# Designing a nanobody against ribosomal silencing factor RsfS

The target is RsfS from Pseudomonadota: MISEELVNIVVDALEDIKAYDIDVINVSKITSMFEYIVIASADSSRQTKSLANHVQEKVKAAGGKVYGMEGEQTGEWLLVDLGDVIVHIMLPVAREYYNLKALWSGQN

The starting nanobody, numbered sequentially along its chain: QGQLVESGGGLVQPGGSLRLSCADAGSISIGNFYAWYRQAPGKERELVARIALLGTTYYADFVKGRFTISRDNAKSTLYLQMNSLKPEDTAMYYCARFEFNDNDLYEYWGQGTRVTVSA

All structures and binding effects here come from computation, not measurement.

## CDR3 and CDR2, with their CDR1 neighbors

Here is what p.Asp102Pro does to the starting binder: it greatly raises predicted affinity. In CDR3, Asp102 touches target Ala102 and makes a backbone hydrogen bond to target Tyr98, whereas proline rests against that tyrosine. A nonpolar ring plausibly suits this helical surface better than a carboxylate, which is costly to remove from water. This mutant becomes the running best.

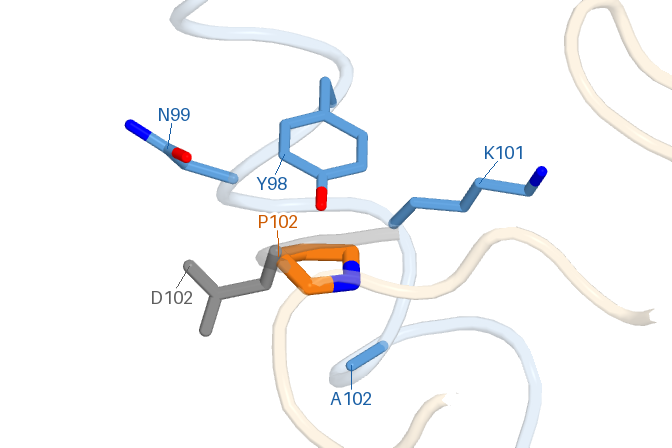
The p.Asp102Pro replacement, with the old side chain gray, the new one orange, and target Tyr98, Lys101 and Ala102 blue. Dashes in these pictures mark polar contacts in a single prediction; some don't hold up in repeat predictions, and the text doesn't count them.

For p.Asn32Asp + p.Thr56Ile, the predicted binding outlook is positive. Binder position 32, previously without a steady partner, forms a salt bridge with target Lys101. In CDR2, Ile56 gives up threonine's hydrogen bonding to target Glu70 but extends its packing to target Tyr67 and Met69. Either charge pairing or broader packing could explain the gain, and both replacements are carried forward.

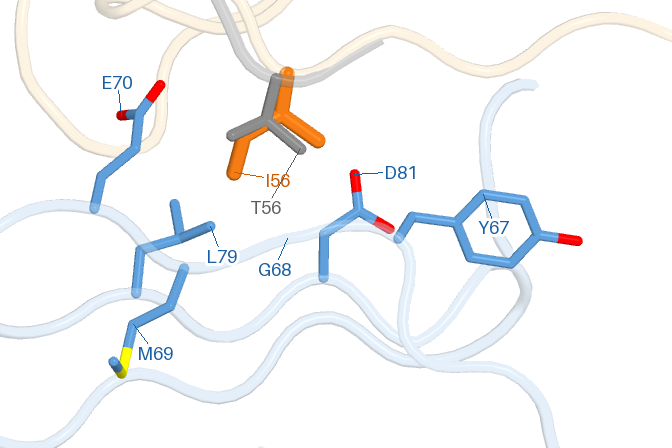
The p.Thr56Ile replacement beside target Tyr67, Met69, Glu70 and Asp81.

Following p.Asn101Tyr, modelled binding is reduced. The binder's asparagine hydrogen-bonds to target Ser105; tyrosine instead lies against target Lys101 and Ser105, with a backbone hydrogen bond to target Tyr98. Farther away, binder Phe33 and Tyr37 lose contact with target Leu79 and Ser32, respectively, suggesting that the larger ring disturbs the overall fit. Asn101 stays.

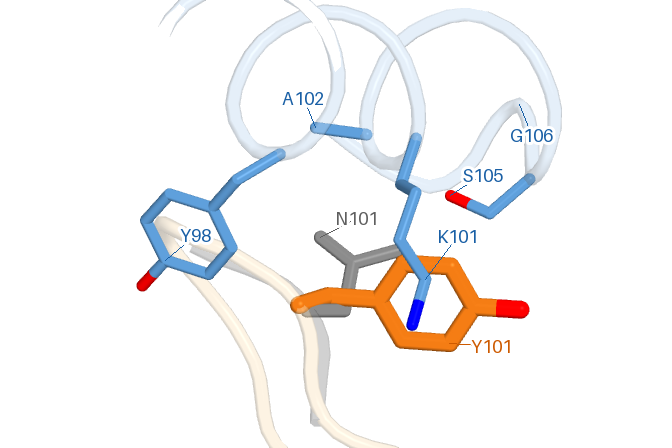
The p.Asn101Tyr replacement near target Tyr98, Lys101 and Ser105.

Within the binder, p.Ile30Leu leaves predicted affinity about the same. Both isomers reach from CDR1 to target Trp77 and Leu79, so this hydrophobic patch seems indifferent to where the side chain branches. The running best keeps isoleucine.

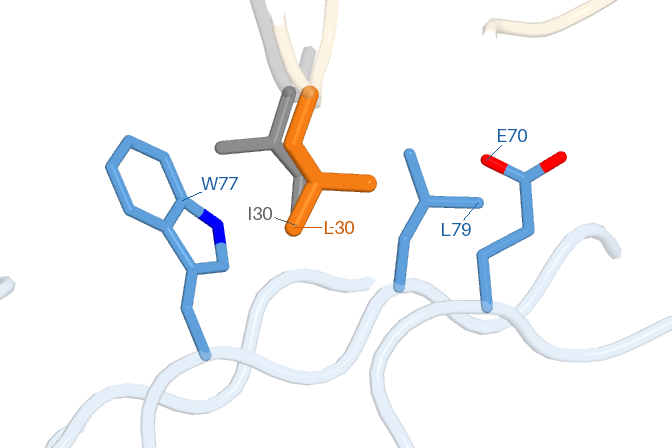
The p.Ile30Leu replacement beside target Trp77 and Leu79.

The effect of p.Leu53Tyr + p.Thr57Gly + p.Phe100Gly is to lower predicted affinity sharply. Binder positions 53 and 57 have little contact with the target before or after. Binder Phe100, however, nestles among target Ile37, Ile39, Trp77, His88, Met90 and Tyr98, while glycine offers only a backbone hydrogen bond to that tyrosine. Emptying this largely hydrophobic pocket is the likeliest cause, although the mutant does not isolate it. None of the replacements is kept.

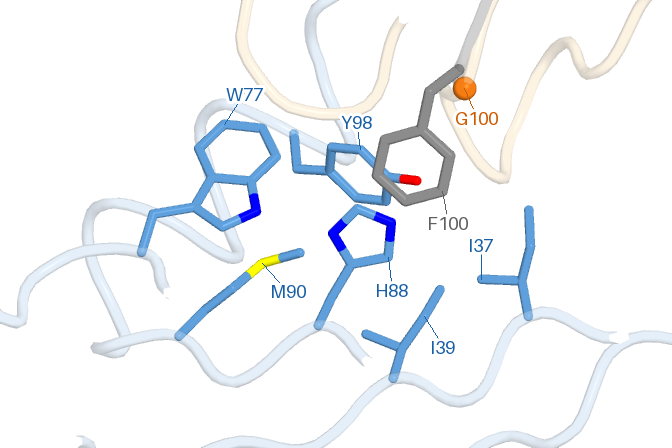
The p.Phe100Gly replacement among target Ile37, Ile39, Trp77, His88, Met90 and Tyr98.

The computed outlook for p.Ile56Tyr is negative. Tyrosine retains isoleucine's contacts with target Gly68, Met69 and Glu70 but loses target Tyr67 and Asp81, and the backbone of binder Gly55 no longer bonds to target Glu70. A long, flat ring probably fits this strand less well than a compact branched chain. Ile56 remains.

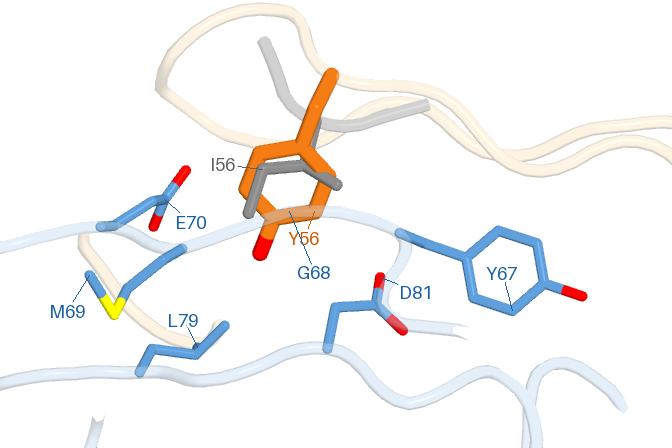
The p.Ile56Tyr replacement near target Tyr67, Met69, Glu70 and Asp81.

## The target strands around Glu70 and Trp77

After p.Ile30Phe + p.Ala52Ser + p.Tyr58Lys, predicted binding is enhanced. Binder Phe30 keeps the contacts with target Trp77 and Leu79 and adds target Glu70, Gly71 and Leu78. Where binder Ala52 only grazes target Glu70, serine's hydroxyl forms a hydrogen bond. Binder Lys58 lies against target Tyr67 and Gly83, as tyrosine does. The wider packing and the new bond are both plausible contributors, and all three replacements enter the running best.

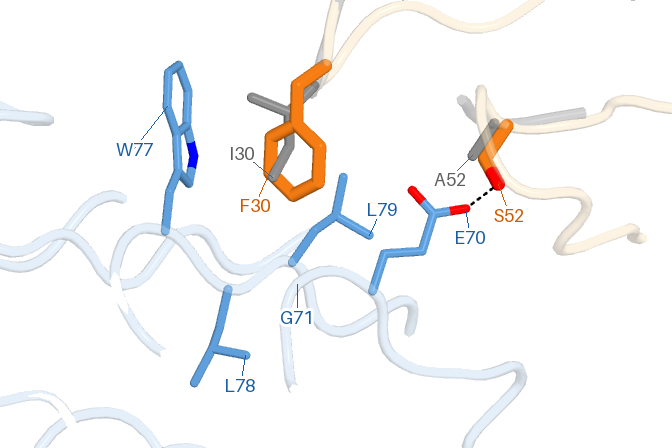
The p.Ile30Phe + p.Ala52Ser replacements with target Glu70, Gly71, Trp77 and Leu79.

In this binder, p.Gly31Tyr + p.Arg97Trp decreases expected affinity. Binder position 97 hardly reaches target Met33 with either side chain. Unlike glycine, binder Tyr31 presses against target Trp77, Leu79 and His88 and bonds to the tryptophan's backbone, but neighboring Phe30 loses target Glu70, Gly71 and Leu78. The adjacent rings may compete for room, so that new contacts displace existing ones. The running best is unchanged.

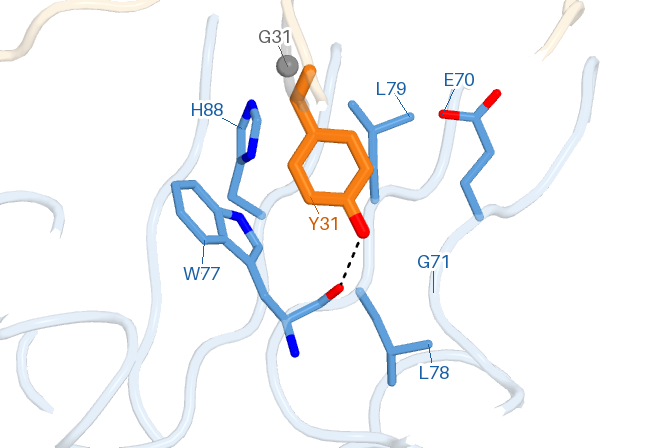
The p.Gly31Tyr replacement beside target Trp77, Leu79 and His88.

Here is what p.Gly31Phe + p.Ser52Tyr does: it greatly lowers predicted affinity. The mutant cannot be placed reliably on the target, so its contacts are unknown. In the running best, Gly31 sits near target Leu79 and His88, and Ser52 bonds to target Glu70. Aromatic rings may overcrowd these sites, and both small residues are retained.

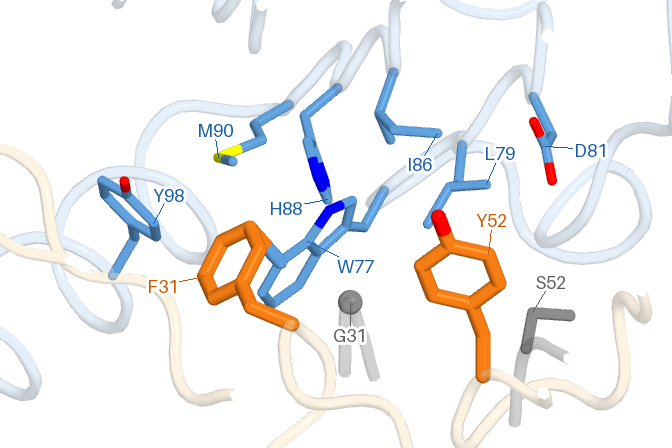
The p.Gly31Phe + p.Ser52Tyr replacements with target Trp77, Leu79, Asp81 and His88.

## The target helix and the adjoining strands

For p.Pro102Leu + p.Leu105Phe, the modelled outlook is roughly neutral. Binder Leu102 keeps target Tyr98 but exchanges target Lys101 and Ala102 for Ile39 and Arg95. Binder Phe105 extends beyond target Ile25 to Val27, Ile30 and Ile37, without a net benefit. Tolerance of leucine, at least in this pairing, suggests that nonpolar character at position 102 matters more than proline's rigidity. Neither replacement is adopted.

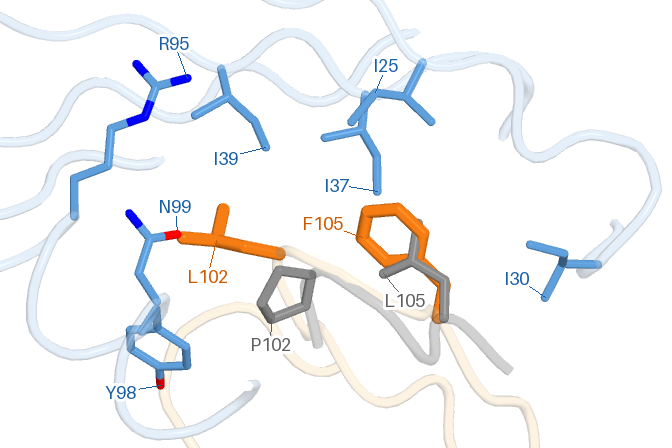
The p.Pro102Leu + p.Leu105Phe replacements near target Ile25, Ile37, Ile39 and Tyr98.

Following p.Phe30Ile, computed binding is essentially unaltered. The restored isoleucine touches only target Trp77 and Leu79, so phenylalanine's extra reach appears to add little. By inference, the earlier joint gain owes more to binder Ser52, Lys58 or both. Phe30 stays in the running best.

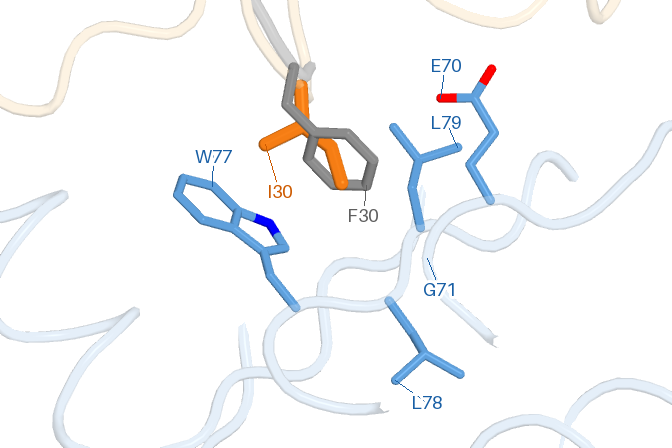
The p.Phe30Ile replacement with target Glu70, Trp77 and Leu79.

Within the binder, p.Ser52Arg + p.Pro102Asn + p.Asn103Ile strongly decreases predicted affinity. The replaced residues supply a hydrogen bond to target Glu70, packing against the target helix, and a hydrogen bond to the backbone of target Ala102, respectively. No dependable complex emerges to show which change matters, though bulk at binder position 52 is again a suspect. The mutant is set aside.

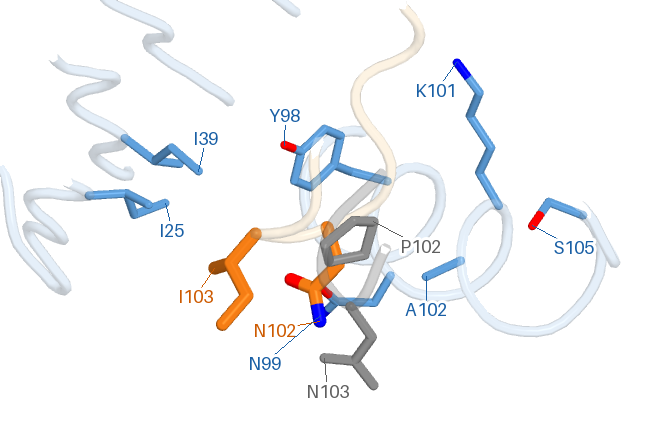
The p.Pro102Asn + p.Asn103Ile replacements with target Tyr98, Lys101, Ala102 and Ser105.

The effect of p.Phe30Met + p.Arg50Asn is a steep fall in expected affinity, with the binding geometry left uncertain. Binder Arg50 normally forms a salt bridge with target Asp81, bonds to the backbones of target Met33 and Gly83, and leans on target Met33 and Phe34. Asparagine has neither its charge nor its reach. Since binder position 30 accepts several hydrophobic residues, losing arginine is the more probable cause. The running best stands.

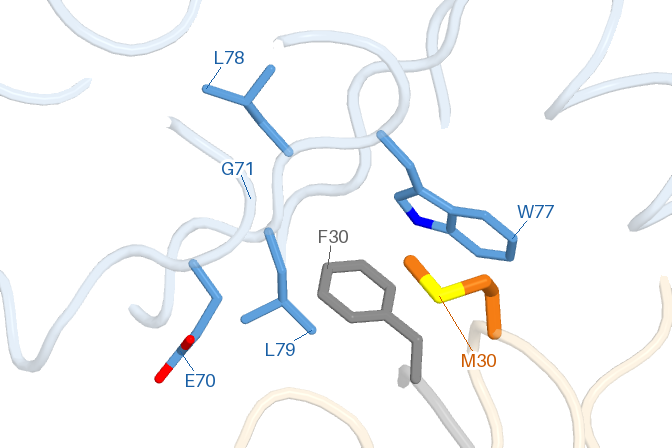
The p.Phe30Met replacement with target Glu70, Trp77 and Leu79.

The predicted outlook for p.Asn101Asp is about neutral. The binder's asparagine only brushes the target in the running best, whereas aspartate contacts target Tyr98 and forms a salt bridge with target Lys101. Meanwhile, binder Phe100 loses its backbone hydrogen bond to that lysine, which may offset the gain. Asn101 is retained.

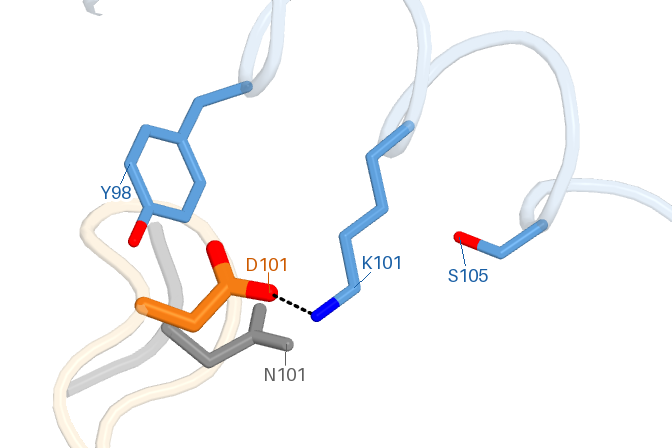
The p.Asn101Asp replacement beside target Tyr98, Lys101 and Ser105.

After p.Gly31Ser + p.Arg50Tyr + p.Phe100Val, modelled binding is greatly reduced, and no trustworthy arrangement of the complex is found. Binder Gly31 has little contact to lose, but tyrosine cannot reproduce Arg50's salt bridge to target Asp81, and valine is probably too small for the pocket that binder Phe100 fills. Their separate effects are unresolved, and none of the replacements is carried forward.

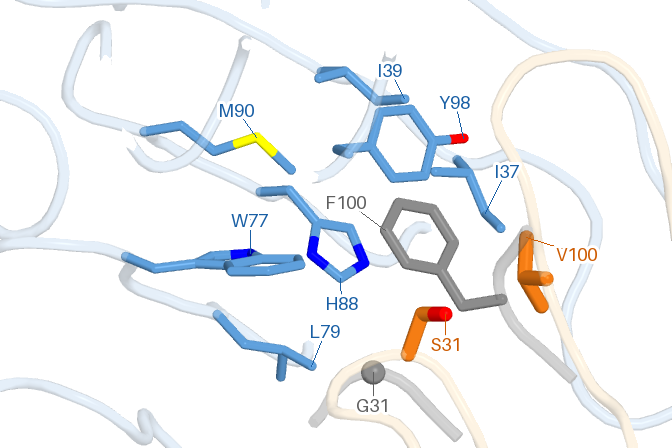
The p.Gly31Ser + p.Phe100Val replacements, laid onto the earlier design's pose, with target Ile37, Trp77, His88 and Tyr98.

In this binder, p.Leu53Phe + p.Asn103Asp does not appreciably alter predicted affinity. Binder position 53 only skims target Glu70 with either side chain. Binder Asp103 still touches target Ala102 but loses the hydrogen bond to its backbone, suggesting that this bond is dispensable. The running best is unchanged.

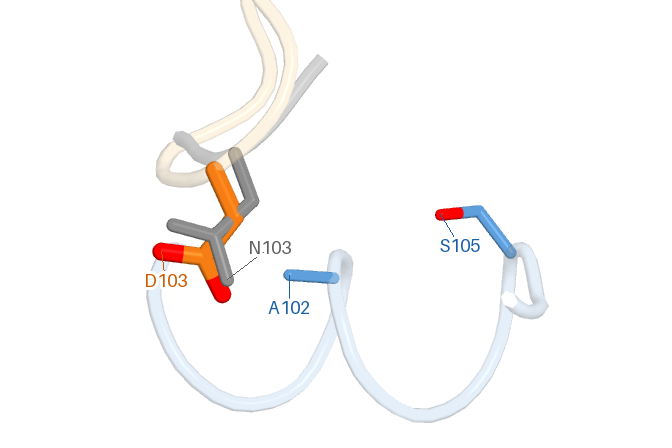
The p.Asn103Asp replacement near target Ala102 and Ser105.

## The whole interface

The best design overall carries p.Asn32Asp + p.Thr56Ile, p.Asp102Pro and p.Ile30Phe + p.Ala52Ser + p.Tyr58Lys, and is predicted to bind far better than the start.

Its sequence is: QGQLVESGGGLVQPGGSLRLSCADAGSISFGDFYAWYRQAPGKERELVARISLLGITKYADFVKGRFTISRDNAKSTLYLQMNSLKPEDTAMYYCARFEFNPNDLYEYWGQGTRVTVSA

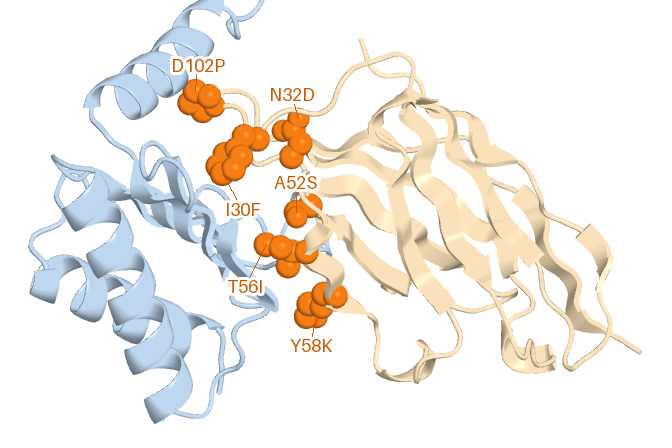
The final complex, with the target pale blue, the binder pale orange, and side chains that differ from the start as orange spheres.

The predictions favor a binder with two apparent anchors, both inferred from combined replacements: Arg50, pairing with target Asp81, and Phe100, filling the hydrophobic pocket around target Ile37 and Met90. The clearest single gain comes from proline in place of aspartate at binder position 102, against target Tyr98.

Around these, the predictions favor a hydrophobic residue at binder position 30 over target Trp77 and Leu79, a compact branched one at 56 along the target strand bearing Tyr67, and a small hydrogen-bond donor at 52 facing target Glu70. Binder Asp32 and Lys58 accompany gains, but their own contributions are untested.

The predictions disfavor tyrosine at binder positions 56 and 101, and combinations that put bulky residues at 31 or 52, replace Arg50 or shrink Phe100.